# Swapping side chains on a nanobody against Pcc1

The target is the transcription factor Pcc1 from Sordariomycetes fungi, possibly just one domain of it.

Target sequence: MASTEVSFPCSISLSIPFPTPRLANVALKAISVDPELSPLVHRSMRTDGPALLVDYKATTNRMLRVATNSFMASLKLTTEVMEKMDADVLEAGVQDKQV

Starting nanobody: QVQLQESGGGLVQAGGSLRLSCAASGRTDIINIMGWYRQAPGKEREFVATITFNGNTLYADSVKGRFTISRDNAKNTVYLQMNSLKPEDTAVYYCAATNEYTPPSSWRSESLYPYWGQGTQVTVSS

The site on Pcc1 spans a helical face (N25, L28, K29, S32, V33), a loop (E36, S38) and a strand (V41 to R46). Numbering runs sequentially along each chain, without an antibody scheme.

In the starting nanobody, F53 in the CDR2 loop rests on the target's helix, while CDR3 residues E100 to P103 lie along its strand. Each design is compared with the parent, the best design so far. All structures and binding effects here are computed, not measured.

## D29Y

Q: Should I expect D29Y to leave binding intact, or change it?

A: Expect a large change for the worse. D29, in CDR1, only grazes target N25 and K29, yet with tyrosine the nanobody has no reliable placement. Such light contacts don't explain the loss.

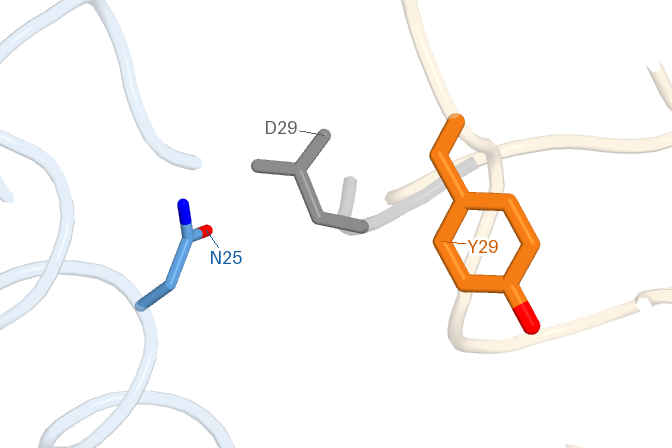
D29Y overlaid on the parent's pose near target N25, with the old side chain gray, the new one orange and target residues blue. These views use one predicted model apiece and draw its polar contacts as dashes; the description keeps to bonds found in a majority of the models.

## F53H

Q: Is predicted binding better after F53H, or not?

A: Not better; about the same. Phenylalanine rests against target K29 and S32. Histidine keeps the K29 contact and hydrogen-bonds to S32, suggesting that a polar ring can do the same job. The parent keeps F53.

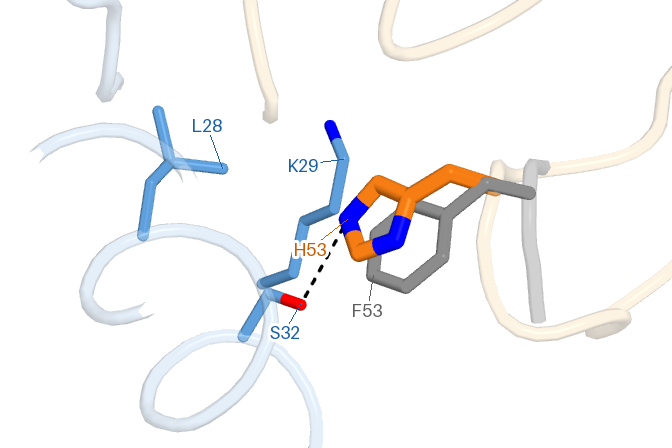
F53H beside target L28, K29 and S32.

## I30Y+I31D

Q: Does I30Y+I31D strengthen or weaken the modelled complex?

A: Weakens it. In CDR1, I30 brushes target T47 and I31 brushes target K29. D31 gains a salt bridge to that lysine, but Y30 finds no lasting partner, and the nanobody's E100 loses its hydrogen bond to target S44. The new charge pair apparently can't cover the cost.

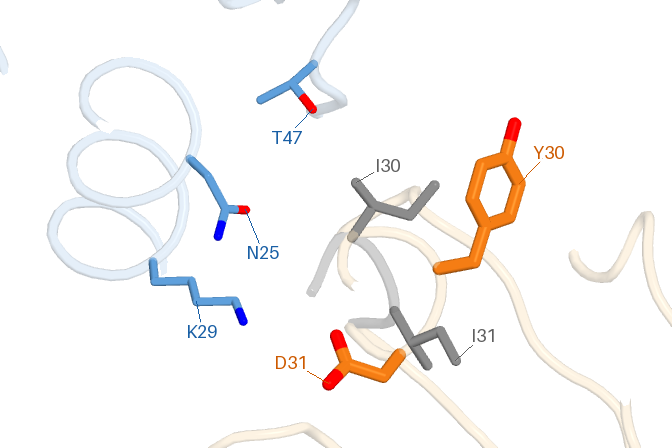
I30Y+I31D with target N25, K29 and T47.

## D29Y+P104R

Q: Is D29Y+P104R tolerated without loss of affinity?

A: No, predicted affinity falls sharply. P104, in CDR3, has no stable target contact, and D29 only faint ones. The variant finds no convincing fit. D29Y alone does similar damage, so all we learn about arginine is that it offers no rescue.

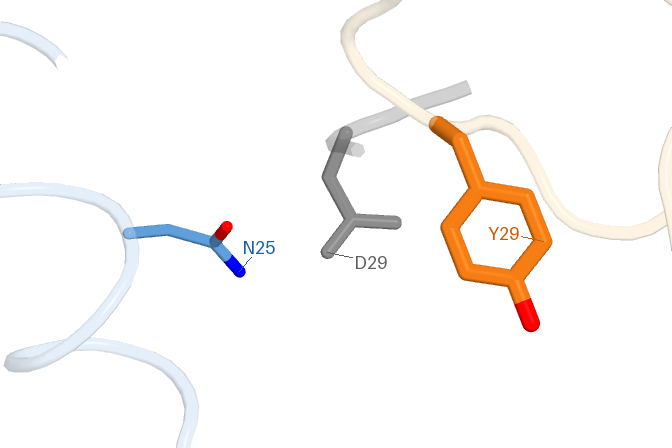
D29Y overlaid on the parent's pose, next to target N25.

## N32L+E100R

Q: Should I expect N32L+E100R to preserve binding, or change it?

A: Expect it to get much worse. N32, in CDR1, skims target L28 and K29, while E100 hydrogen-bonds to target S44. After the swaps, the binding mode is uncertain. Arginine may bring unwelcome positive charge near target R46, though this pair doesn't isolate it.

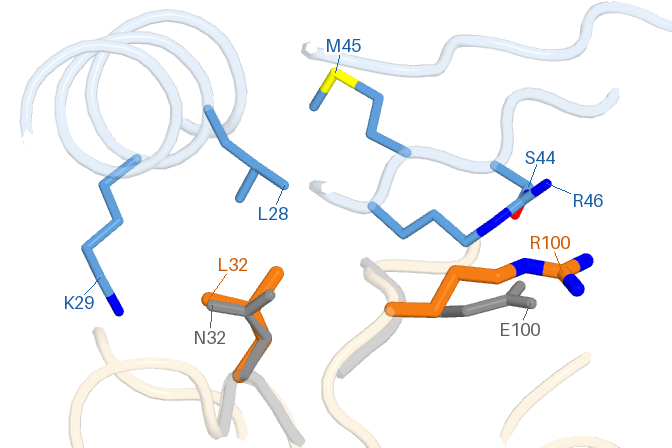
N32L+E100R on the parent's pose, with target L28, K29, S44, M45 and R46.

## F53N+N99G

Q: Is binding better after F53N+N99G, or not?

A: Not. It's predicted to be far worse. The ring against target K29 and S32 goes, as does a CDR3 side chain at the fringe of target M45, R46 and T47. No dependable arrangement emerges. Lost packing or a floppier loop could be responsible.

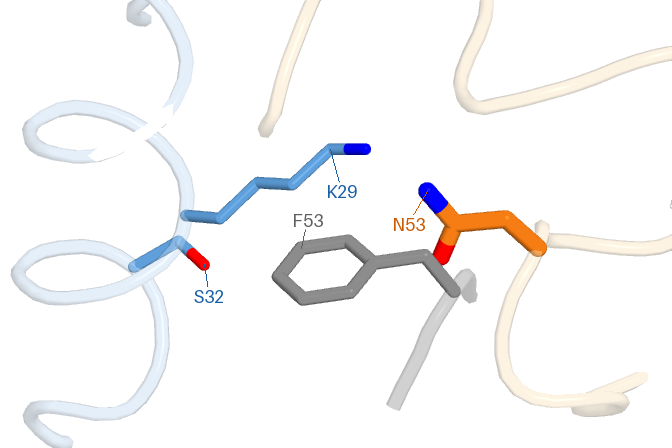
F53N beside target K29 and S32.

## F53E

Q: Does F53E strengthen or weaken the complex?

A: Weakens it greatly, in the prediction. Glutamate might seem a natural partner for target K29, but the nanobody no longer docks convincingly. Lysine also has a long hydrocarbon stem, which a ring probably covers better than an acid can.

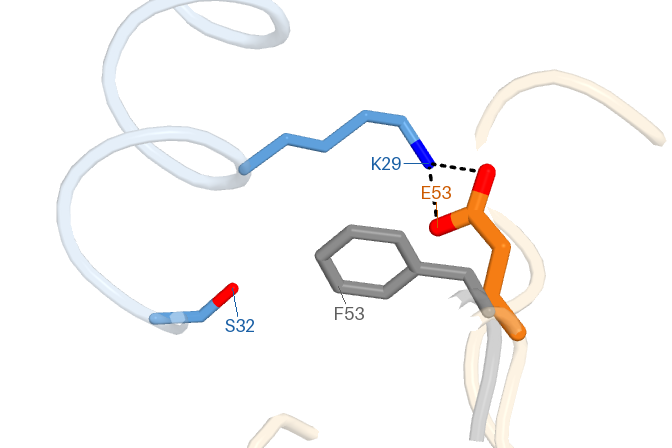
F53E with target K29 and S32.

## Y101H+T102G

Q: Is Y101H+T102G tolerated without loss of affinity?

A: No, computed affinity drops. Y101 leans on target S32 and shares a backbone hydrogen bond with target M45, while T102 lies against target H42 and S44. The variant's placement is unclear. A smaller ring, a flexible glycine or both may loosen this pairing with the strand.

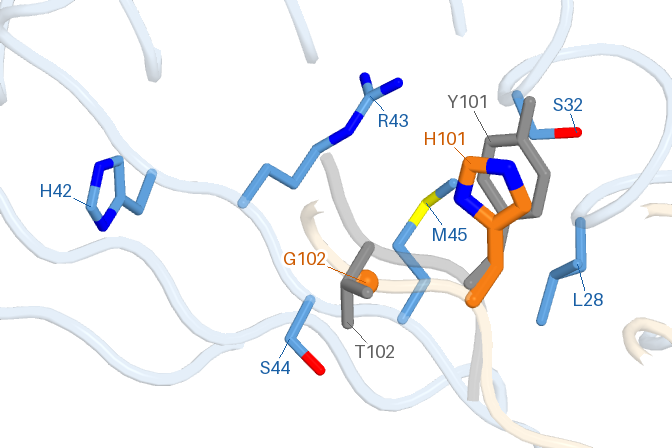
Y101H+T102G among target L28, S32 and H42 to M45.

## F53Q+E100D

Q: Should I expect F53Q+E100D to leave binding intact, or change it?

A: Expect a steep decline. Glutamine removes the ring against target K29 and S32, and aspartate, one carbon shorter than glutamate, may not reach target S44. With no trustworthy structure and both swaps made together, neither can be singled out.

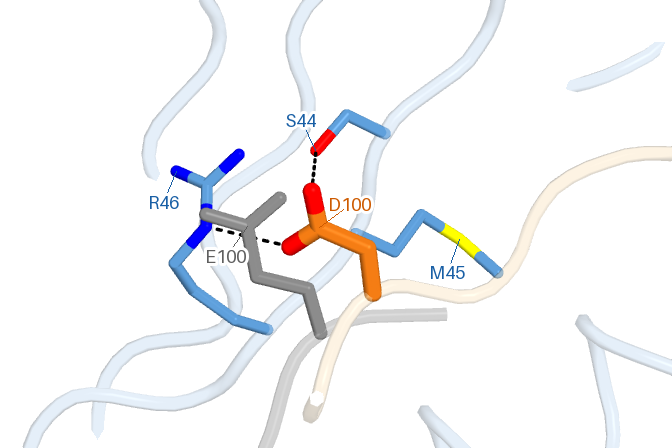
E100D beside target S44, M45 and R46.

## T102Q

Q: Is predicted binding better after T102Q, or not?

A: Not. It's worse. Threonine nestles against target H42 and S44, whereas glutamine leaves the complex poorly defined. A short, branched side chain favors an extended backbone, which plausibly suits this spot better than glutamine or the earlier glycine.

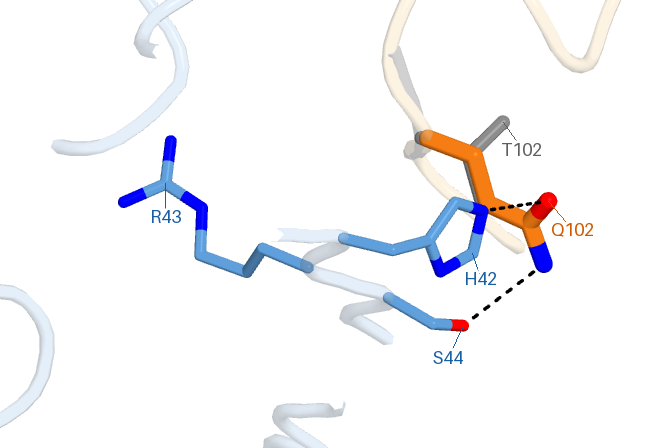
T102Q with target H42, R43 and S44.

## N56R+P104S

Q: Does N56R+P104S strengthen or weaken the modelled complex?

A: Strengthens it. Neither original residue holds a steady contact. Now R56, in CDR2, forms a salt bridge with target E36, which S104 also touches lightly. Arginine's reach and positive charge suit this acidic loop residue, although replacing a rigid proline may help too. This design becomes the parent.

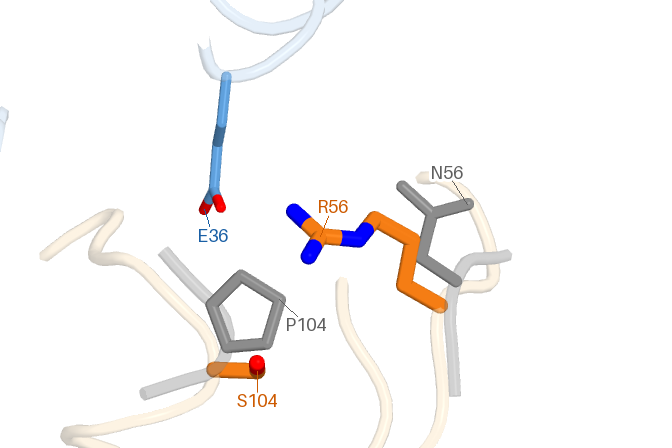
N56R+P104S around target E36.

## D29Q+Y101L

Q: Is D29Q+Y101L tolerated without loss of affinity?

A: No, a large loss is predicted. In this parent, D29 hydrogen-bonds to target N25, and Y101 still meets target S32 and M45. The variant has no clear docking position. Leucine could in principle keep the backbone bond, so the missing ring or the change at 29 may be the trouble.

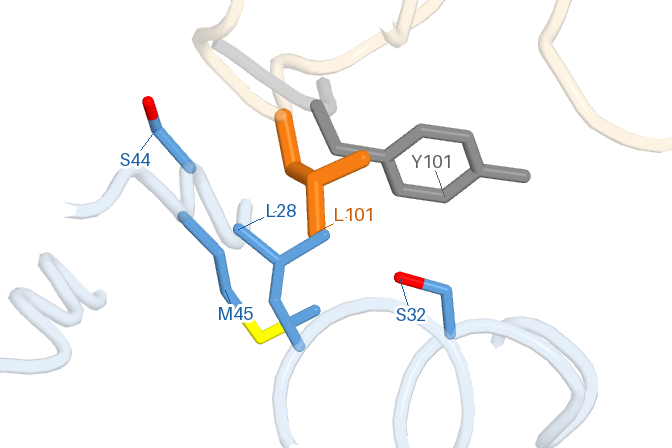
Y101L on the parent's pose, with target L28, S32, S44 and M45.

## F53G

Q: Should I expect F53G to preserve binding, or change it?

A: Expect a change, much for the worse. Glycine has no side chain to lay against target K29 and S32, and no credible fit results. Since this swap adds no charge, it points to the ring itself as important.

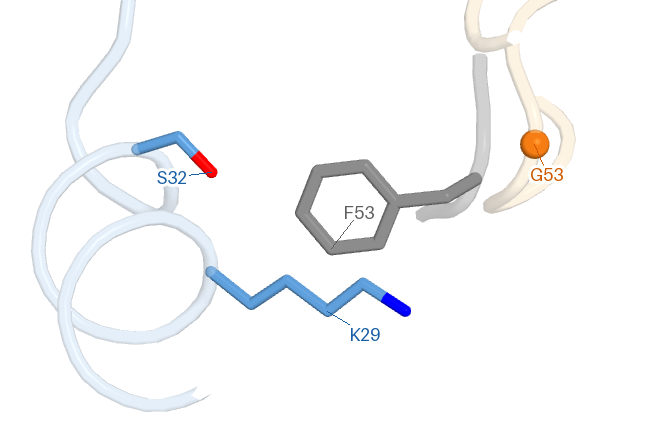
F53G beside target K29 and S32.

## S106T

Q: Is binding better after S106T, or not?

A: Not. It's predicted to be worse. S106, in CDR3, just reaches target H42. Threonine makes no consistent contact, and the nanobody's E100 loses its hydrogen bond to target S44. The extra methyl group may nudge the loop out of position.

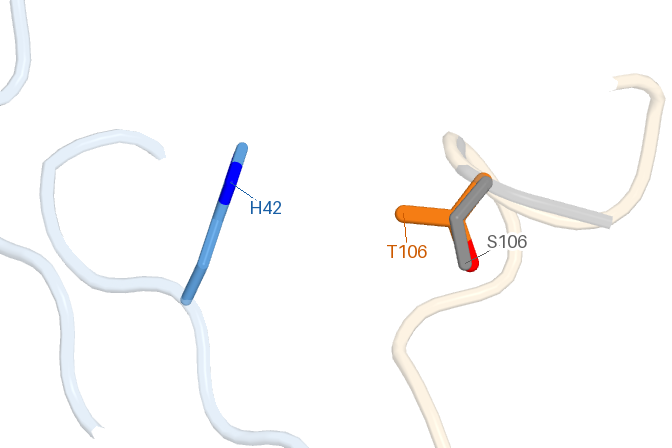
S106T near target H42.

## N32L+F53H

Q: Does N32L+F53H strengthen or weaken the complex?

A: Strengthens it, by the prediction. Position 32 trades a hydrogen bond to target K29 for packing against target L28 and K29, whose hydrocarbon surfaces suit leucine. H53 keeps the ring contact with target K29 and adds a hydrogen bond to target S32.

Elsewhere, D29 gains a backbone hydrogen bond to target K29, Y101 settles against target M45 and S106 hydrogen-bonds to target H42, while E100 stops packing against target R46.

F53H was neutral on an earlier parent, so leucine may drive the gain, but it is never tested alone. The result also casts suspicion on arginine in N32L+E100R. Both new swaps join the parent.

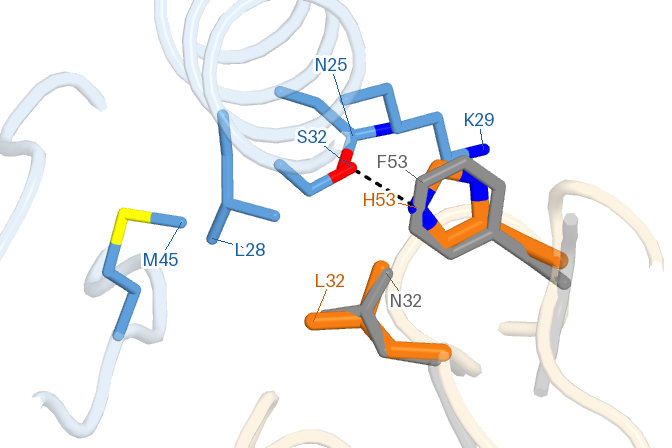
N32L+F53H with target N25, L28, K29, S32 and M45.

## N99R+S106F

Q: Is N99R+S106F tolerated without loss of affinity?

A: No, modelled affinity plunges. N99 lightly touches target M45 and R46, and S106 hydrogen-bonds to target H42. The variant can't be placed reliably. Phenylalanine replaces a small hydroxyl-bearing side chain with bulk, and arginine may repel target R46; either could hurt.

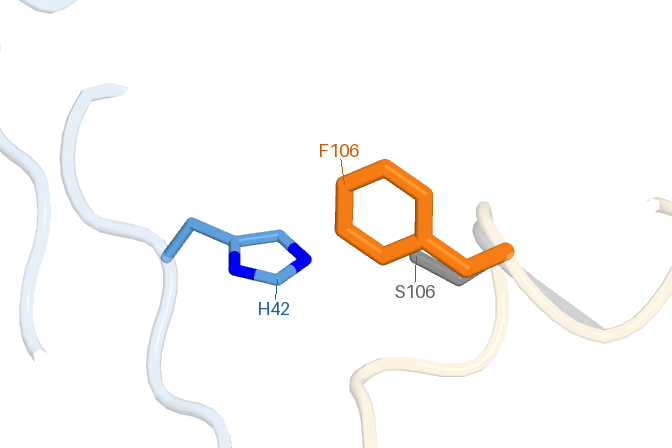
S106F on the parent's pose, beside target H42.

## D29Y on the current parent

Q: Should I expect D29Y to leave binding intact on this parent, or change it?

A: Expect a heavy loss again. D29 now makes backbone hydrogen bonds with target N25 and K29, and tyrosine leaves no well-defined complex. The repeated result suggests that a bulky ring disturbs the shape or fit of CDR1.

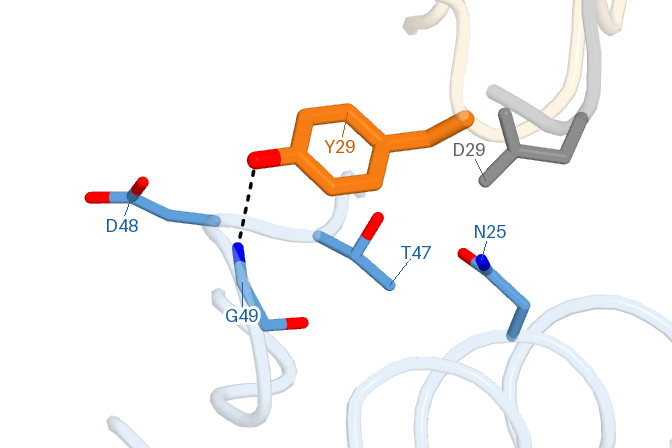
D29Y with target N25, T47, D48 and G49.

## P103N

Q: Is predicted binding better after P103N, or not?

A: Better, yes. Proline simply rests on target H42. Asparagine keeps that contact, reaches target E36 and hydrogen-bonds to the backbone of target V41 and R43. Its amide can both donate and accept hydrogen bonds, a likely match for an exposed strand edge. The nanobody's T102 also gains packing against target H42, while Y101 loses its packing against target M45. The swap is kept.

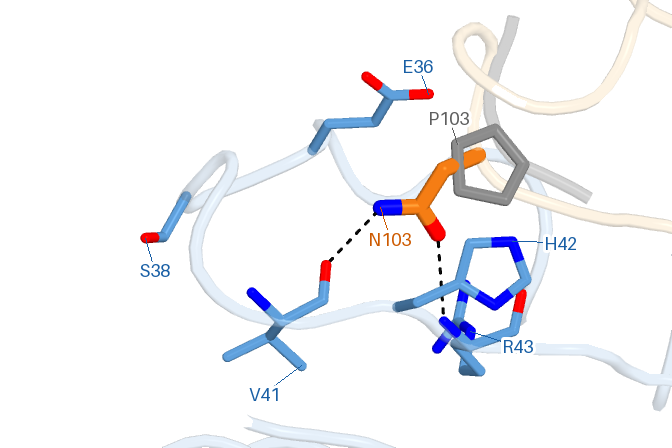
P103N among target E36, S38, V41, H42 and R43.

## The resulting nanobody

The best design is N32L+F53H+N56R+P103N+P104S. It is predicted to bind far better than the starting nanobody, with a confidently modelled interface.

Final sequence: QVQLQESGGGLVQAGGSLRLSCAASGRTDIILIMGWYRQAPGKEREFVATITHNGRTLYADSVKGRFTISRDNAKNTVYLQMNSLKPEDTAVYYCAATNEYTNSSSWRSESLYPYWGQGTQVTVSS

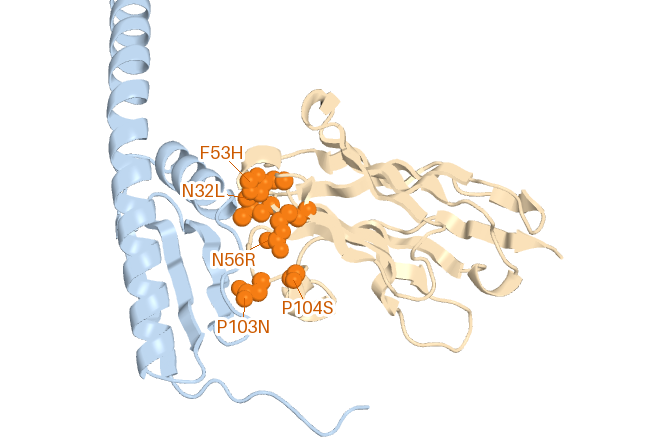
The final complex, with Pcc1 pale blue, the nanobody pale orange and side chains that differ from the start as orange spheres.

## What Pcc1 wants from a binder

On the helix, the predictions favor a flat ring at nanobody position 53, either phenylalanine or histidine, against target K29 and S32. The favored design also sets hydrophobic L32 against target L28 and K29, with N54 resting on target V33 and D29 making a backbone hydrogen bond to target N25.

At the loop, they favor positive and polar partners for target E36. R56 supplies a salt bridge and S104 hydrogen bonds, though the two are only tested together.

Along the strand, they favor a closely fitted CDR3: E100 bonding to target S44, Y101 pairing backbones with target M45, compact T102 against target H42 and S44, and small S106 bonding to target H42. An amide at 103, facing the backbone of target V41 and R43, gives the one gain traced to a single swap.

The predictions argue against losing the ring at 53, placing tyrosine at 29, or enlarging 102 or 106. Swaps at 99, 100 and 101 also fare badly, though always in pairs. A new salt bridge is no guarantee either: the design that adds one to target K29 loses a hydrogen bond to the strand and is predicted to bind worse.